# Mutational analysis of an antibody Fv designed against a DUF1330 protein

The starting design was an antibody Fv modelled against the helical face of a DUF1330 domain-containing protein from a Chloroflexota bacterium. All structures and binding effects described here were computed rather than measured.

Target sequence: MPGYVIVNYNVNDLEAYQKYPPAVGPTIAQYGGKVLVADREVKHVEGSPKQVIVIIEFESEEAAQQWYNSPEYTAVKGLRTSATEGWLAIAKGFVMPKG

Starting Fv sequences: VH: QVQLQESGPGLVAPSQSLSITCTVSGFSLTRYVVNWVRQPPGKGLEWLGMIRRSGSAVYNSALKSRLSISKDNSKSQVFLKMNSLHTDDTARYYCARTLLLALDYWGQGTTVTVSS VL: DIVLTQSPASLSASVGETVTITCRASGNIYNVLAWYQQKQGKSPQLLVYYADKLADGVPSRFSGSGSGTQYSLKINSLQPDDFGSYYCQHIYYTLTFGGGTKLEIK

Computed backbone of the complex, before any changes:
Amino acid sequence: MPGYVIVNYNVNDLEAYQKYPPAVGPTIAQYGGKVLVADREVKHVEGSPKQVIVIIEFESEEAAQQWYNSPEYTAVKGLRTSATEGWLAIAKGFVMPKG
Amino acid sequence: QVQLQESGPGLVAPSQSLSITCTVSGFSLTRYVVNWVRQPPGKGLEWLGMIRRSGSAVYNSALKSRLSISKDNSKSQVFLKMNSLHTDDTARYYCARTLLLALDYWGQGTTVTVSS
Amino acid sequence: DIVLTQSPASLSASVGETVTITCRASGNIYNVLAWYQQKQGKSPQLLVYYADKLADGVPSRFSGSGSGTQYSLKINSLQPDDFGSYYCQHIYYTLTFGGGTKLEIK
Repeated sequence: MPGYVIVNYNVNDLEAYQKYPPAVGPTIAQYGGKVLVADREVKHVEGSPKQVIVIIEFESEEAAQQWYNSPEYTAVKGLRTSATEGWLAIAKGFVMPKG
Repeated sequence: QVQLQESGPGLVAPSQSLSITCTVSGFSLTRYVVNWVRQPPGKGLEWLGMIRRSGSAVYNSALKSRLSISKDNSKSQVFLKMNSLHTDDTARYYCARTLLLALDYWGQGTTVTVSS
Repeated sequence: DIVLTQSPASLSASVGETVTITCRASGNIYNVLAWYQQKQGKSPQLLVYYADKLADGVPSRFSGSGSGTQYSLKINSLQPDDFGSYYCQHIYYTLTFGGGTKLEIK
């Protein structure tokens, strides 16, 4: 069952933030993550979504958590958290039953 | 203490298959990626592939058709198999652990000679 | 895939000298670069990761630098134990090494 990292944030310090996307990429790849969404100008349809949405698929919820807590991600996490305001969650995948 | 140790056949005939085992201690294969790297005599380092924490493998694209990497987490062992050997496959074969996007611990390596 | 090109392929130097080895990448690697030392007959040992961070136990006379596509390893005040081969390495989905630089005693 896949696991998903879902991130939604506003960028408060663009100059500092610009270092984060290229730094985080290898850490995601190293842990088997696949970036499905990386939208920096999210369309506001309902509610109050923040500027950026990123969705990363991992082979399991455990794999997503291993990445988030990894030494590799921890070394670069501050580039996002110091320059943005928002949230990150890990969610379980949904698989439709076959008939 | 982190240790990796390779064990292989030494001498193998051309066209046969190579099997090497990397036995690790001091860390769990569920938490760390292990890589295979080889070095022909007098030449540089060539990455062969890696086994992810999940058990899926990634290979050097030039060698992918001949390589198989797998592991047994409970035995702390990583396996390399290479088919259709050539004399050019003569090398010292290493396993090495990934940490912080680098290879922080290496085994001592095992020499494999491909000769008739 | 990223290709790493090291230069020089070999160099000779004396104890006490300062040398610089370079590694050039075929595209921007965003400081995801490691350096290794390999003494003859031994396994490689990690010296530098993230382009400029020293691995534990590595003497401060070693330093890494660079950005974008160009990276360097500098060795100040060479010691007899520093002679051997040096490799750079990058990783993303796959891992690649530079061709190596052999550092010989003059």

Residues were numbered sequentially along each chain, not by an antibody scheme. At the centre, heavy-chain Leu99, Leu100 and Leu101 of CDR-H3 covered target Pro26, Gln30, Pro71 and Glu72. Heavy-chain Arg53 reached target Gln30 and Tyr31, while light-chain Tyr30, Tyr50, Tyr92 and Tyr93 lay against small helical residues nearby.

## 1. Light-chain Y92D

Light-chain Tyr92, in CDR-L3, packed against target Gly25, Pro26 and Ala29. With Y92D, predicted affinity fell sharply, and the complex could not be modelled reliably. A short, charged aspartate was probably a poor substitute for a ring covering this nonpolar patch.

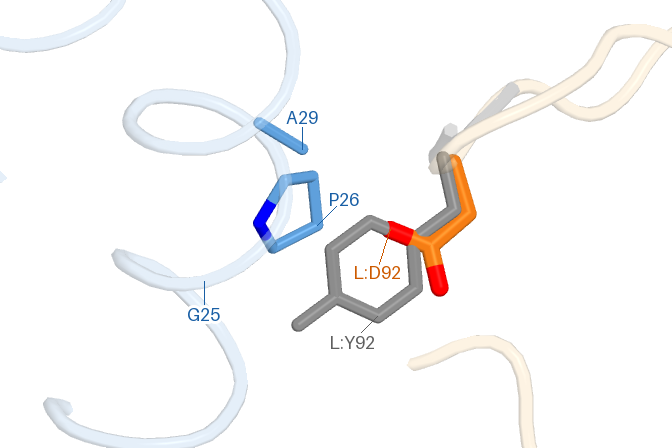
Light-chain Y92D near target Gly25, Pro26 and Ala29, with the old side chain gray, the new one orange and target residues blue. The close-ups each come from a single predicted structure, whose polar contacts are dashed; only those that persist from model to model count as bonds in the text.

## 2. Heavy-chain R53F

Heavy-chain Arg53, in CDR-H2, hydrogen-bonded to target Tyr31 and the Gln30 backbone, and also leaned on Tyr31. R53F reduced predicted binding and left the docking uncertain. A rigid, bulky ring may have fitted less easily than the flexible arginine.

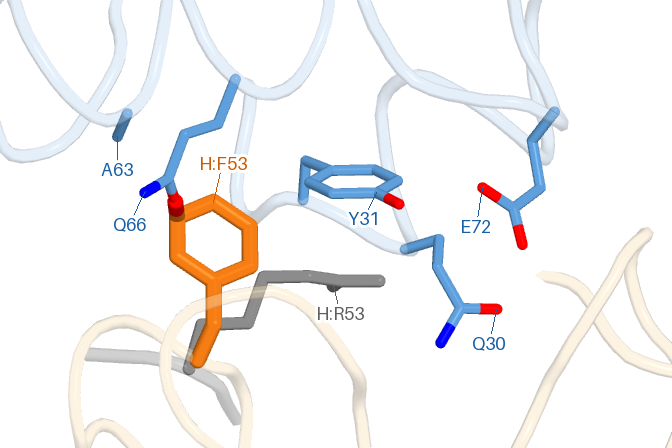
Heavy-chain R53F with target Gln30, Tyr31, Ala63, Gln66 and Glu72.

## 3. Heavy-chain T98S + light-chain I91V

Heavy-chain Thr98 grazed target Gln30, and light-chain Ile91 grazed Pro26 and Gln30. Shortening both was expected to reduce affinity. Ser98 hydrogen-bonded to Gln30, Val91 brushed only Pro26, and heavy-chain Arg52 gained contact with target Gly32. However, heavy-chain Arg53 lost its bond to the Gln30 backbone, which may have outweighed these gains.

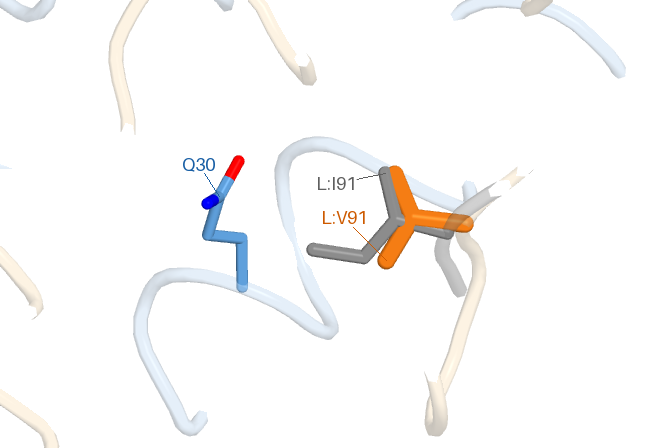
Light-chain I91V beside target Gln30.

## 4. Light-chain Y50W + I91Y

Light-chain Tyr50, in CDR-L2, rested on target Ala75, while Ile91 lay at the edge of Pro26 and Gln30. Predicted binding was greatly reduced in this mutant, and no dependable arrangement emerged. Either enlarged side chain could have crowded the interface. The starting design remained the running best.

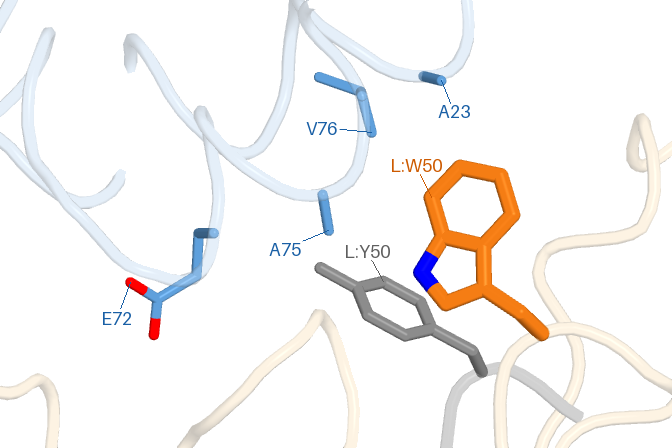
Light-chain Y50W with target Ala23, Glu72, Ala75 and Val76.

## 5. Heavy-chain R31E + R53P

Heavy-chain Arg31, in CDR-H1, had no stable target contact, whereas Arg53 bonded to target Gln30 and Tyr31. Predicted affinity rose substantially with R31E + R53P, and this mutant became the running best.

Glu31 only brushed target Tyr31, and Pro53 packed against it without arginine's hydrogen bonds. Heavy-chain Arg52 now bonded to the Gln30 backbone and packed against Tyr31, while heavy-chain Val33 met Gln30. Proline restricts backbone motion and may have set CDR-H2 in a shape that let Arg52 take over, although neither mutation was tested alone.

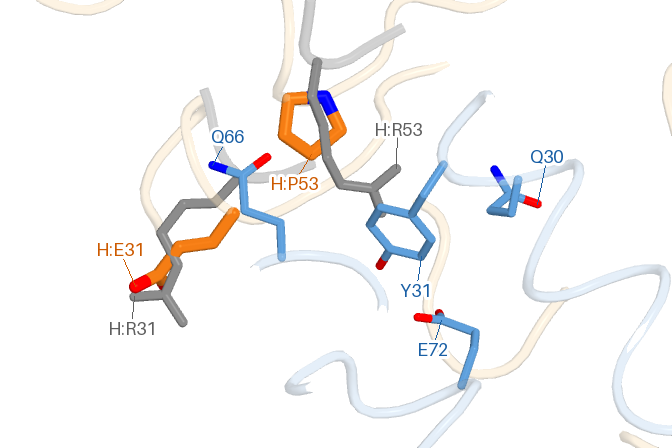
Heavy-chain R53P and R31E with target Gln30, Tyr31, Gln66 and Glu72.

## 6. Heavy-chain P53L

Heavy-chain Pro53 sat against target Tyr31 in the running best. P53L was expected to reduce affinity severely. Leucine touched both Tyr31 and Gln66, but heavy-chain Leu101 lost its packing with target Gln30. The larger residue may have altered the loop and shifted the centre of the interface.

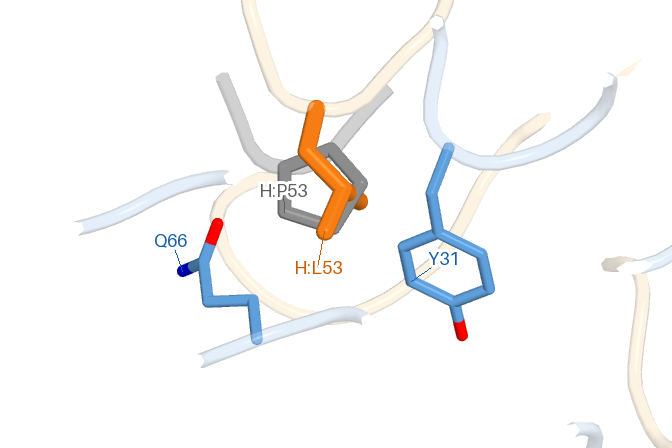
Heavy-chain P53L beside target Tyr31 and Gln66.

## 7. Heavy-chain L101Y + light-chain L95A

Heavy-chain Leu101 lay among target Pro26, Gln30 and Glu72, while light-chain Leu95 made no lasting target contact. Together, the mutations caused a large fall in predicted affinity.

Tyr101 kept leucine's partners and added packing and a backbone hydrogen bond at target Thr27; Ala95 remained out of contact. Elsewhere, contacts were reshuffled, and the losses included heavy-chain Val33 with target Gln30, heavy-chain Ser56 with Glu59, and light-chain Tyr92 with Gly25. The ring may have displaced the Fv, though L95A could also have removed internal support.

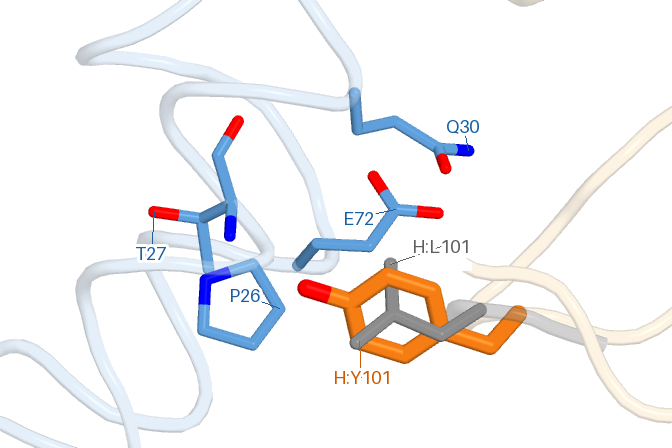
Heavy-chain L101Y with target Pro26, Thr27, Gln30 and Glu72.

## 8. Heavy-chain R52G + L101P

Heavy-chain Arg52 bonded to the backbones of target Ala29 and Gln30 and packed against Tyr31 and Gly32, while Leu101 covered Pro26, Gln30 and Glu72. Predicted binding was drastically reduced by R52G + L101P, with no trustworthy placement of the Fv. Glycine removed a hydrogen-bonding side chain and proline may have distorted CDR-H3, so either could have been responsible.

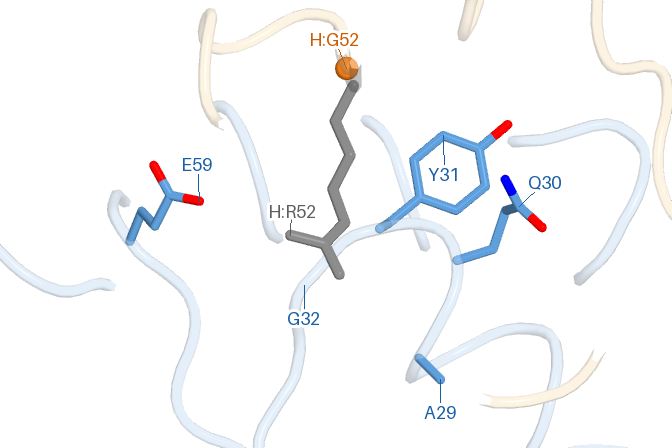
Heavy-chain R52G, laid onto the earlier design's pose, with target Ala29, Gln30, Tyr31, Gly32 and Glu59.

## 9. Heavy-chain P53F + light-chain Y93N

Heavy-chain Pro53 contacted target Tyr31, and light-chain Tyr93 covered Ala29. Replacing both was expected to reduce affinity greatly. The binding mode became uncertain, consistent with the earlier difficulty with phenylalanine at position 53, although losing the ring over Ala29 may have contributed.

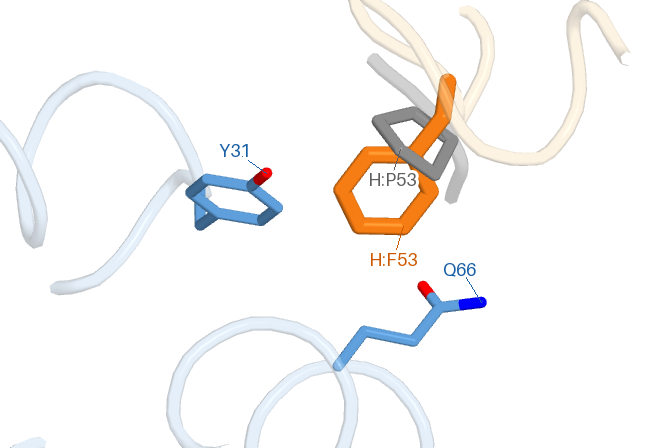
Heavy-chain P53F beside target Tyr31 and Gln66.

## 10. Heavy-chain T98H + light-chain Y30E

Heavy-chain Thr98 lightly touched target Gln30 and Glu72, and light-chain Tyr30, in CDR-L1, packed against Pro22. Predicted affinity fell steeply for this mutant, which could not be positioned with confidence. Histidine may have been too large, or glutamate a poor partner for the nonpolar proline ring.

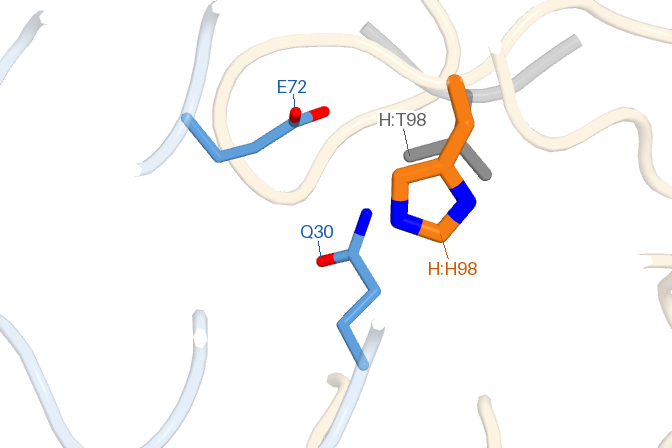
Heavy-chain T98H beside target Gln30 and Glu72.

## 11. Heavy-chain L101V

L101V shortened the heavy-chain leucine that spanned target Pro26, Gln30 and Glu72. Predicted binding was sharply reduced, and no convincing complex was obtained. Valine is also hydrophobic but branches closer to the backbone, which suggested that leucine's reach and shape mattered here.

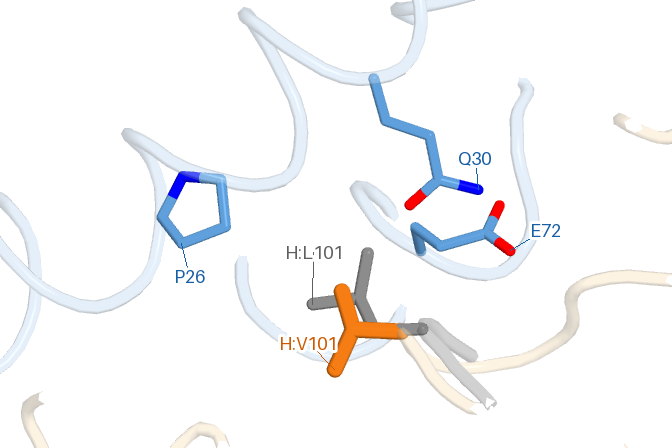
Heavy-chain L101V with target Pro26, Gln30 and Glu72.

## 12. Heavy-chain S56K + light-chain Y50E

Heavy-chain Ser56 hydrogen-bonded to Glu59 in a target loop, while light-chain Tyr50 now only skimmed target Ala23. The pair of mutations lowered predicted affinity. Lys56 packed against Glu59 without forming a hydrogen bond, and Glu50 had no persistent contact. Opposite charge may not have compensated for a well-placed hydroxyl, though the cost could have come from either mutation.

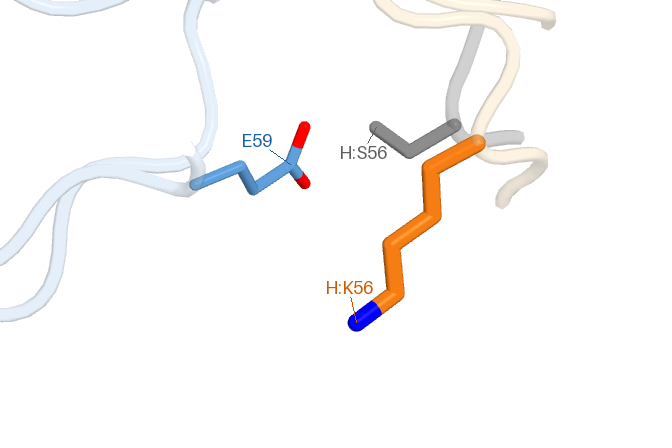
Heavy-chain S56K beside target Glu59.

## 13. Heavy-chain T98S

T98S removed a methyl group from heavy-chain Thr98, at the fringe of target Gln30 and Glu72. Predicted binding was improved, and the mutant was carried forward as the running best. Ser98 merely brushed Gln30, so the contacts did not explain the gain; a smaller residue may have eased local packing.

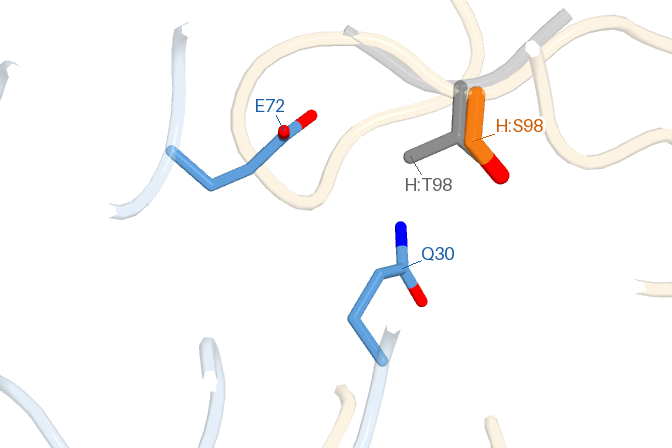
Heavy-chain T98S beside target Gln30 and Glu72.

## 14. Heavy-chain V33I

Heavy-chain Val33, in CDR-H1, packed against target Gln30. V33I left predicted affinity essentially unchanged and was not retained. Isoleucine also reached Tyr31, but heavy-chain Leu101 lost contact with Gln30, so the changes may have cancelled.

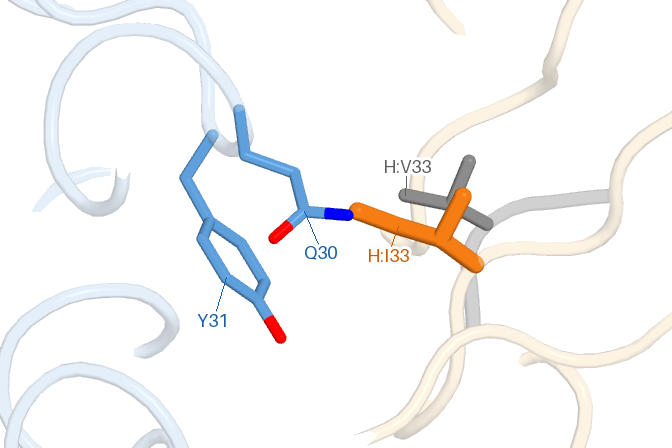
Heavy-chain V33I beside target Gln30 and Tyr31.

## 15. Light-chain I91V

Light-chain Ile91, in CDR-L3, made only glancing contact with target Pro26 and Gln30. Predicted binding was about the same with I91V, and the running best stood. Valine kept both light contacts, while heavy-chain Ser98 gained a hydrogen bond to Gln30 without evident benefit. Ser98 and Val91 together had been unfavourable in mutant 3, so their effect apparently depended on the background.

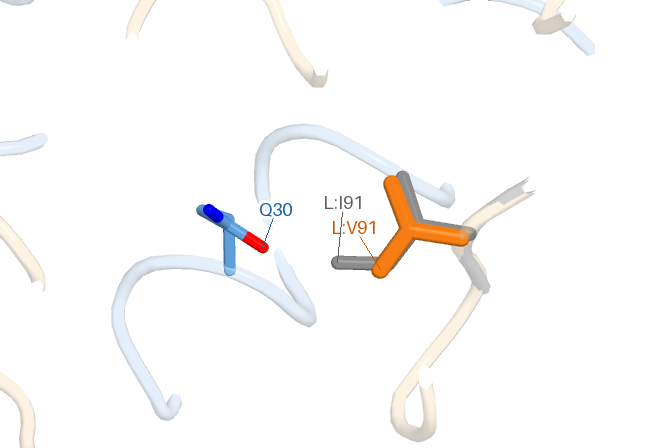
Light-chain I91V in the Ser98 background, beside target Gln30.

## The final design and the target's preferences

The best design overall was mutant 13, carrying heavy-chain R31E + R53P + T98S. Its interface was confidently modelled, and its predicted affinity was far above that of the start.

Final Fv sequences: VH: QVQLQESGPGLVAPSQSLSITCTVSGFSLTEYVVNWVRQPPGKGLEWLGMIRPSGSAVYNSALKSRLSISKDNSKSQVFLKMNSLHTDDTARYYCARSLLLALDYWGQGTTVTVSS VL: DIVLTQSPASLSASVGETVTITCRASGNIYNVLAWYQQKQGKSPQLLVYYADKLADGVPSRFSGSGSGTQYSLKINSLQPDDFGSYYCQHIYYTLTFGGGTKLEIK

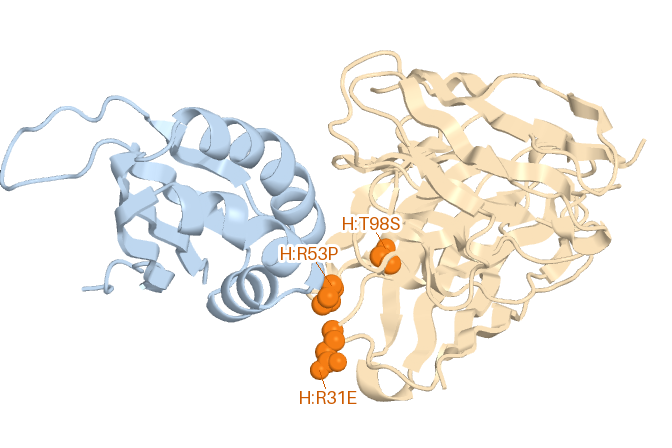
The whole final complex, with the target pale blue, the binder pale orange and side chains that differ from the start as orange spheres.

The predictions favoured a leucine-rich centre, with heavy-chain Leu101 against target Pro26, Gln30 and Glu72. The untested Leu99 and Leu100 covered Pro71, and the Leu100 backbone bonded to Glu72. Light-chain tyrosines suited the nonpolar helix surface, with Tyr30 on target Pro22, Tyr92 on Gly25 and Pro26, and Tyr93 on Ala29. Of these, only Tyr92 was tested alone.

On the polar side, the favoured design used heavy-chain Arg52 to bond to the backbones of target Ala29 and Gln30, and Ser54 and Ser56 to bond to Glu59. The heavy-chain Thr30 backbone bonded to target Gln66, against which the compact Pro53 finally packed. Serine was preferred at heavy-chain 98, while valine and isoleucine served similarly at heavy-chain 33 and light-chain 91.

The predictions argued against leucine or phenylalanine at heavy-chain 53, replacing heavy-chain Leu101, and putting acidic residues in place of the light-chain tyrosines. They favoured keeping the central packing intact over adding contacts at its expense.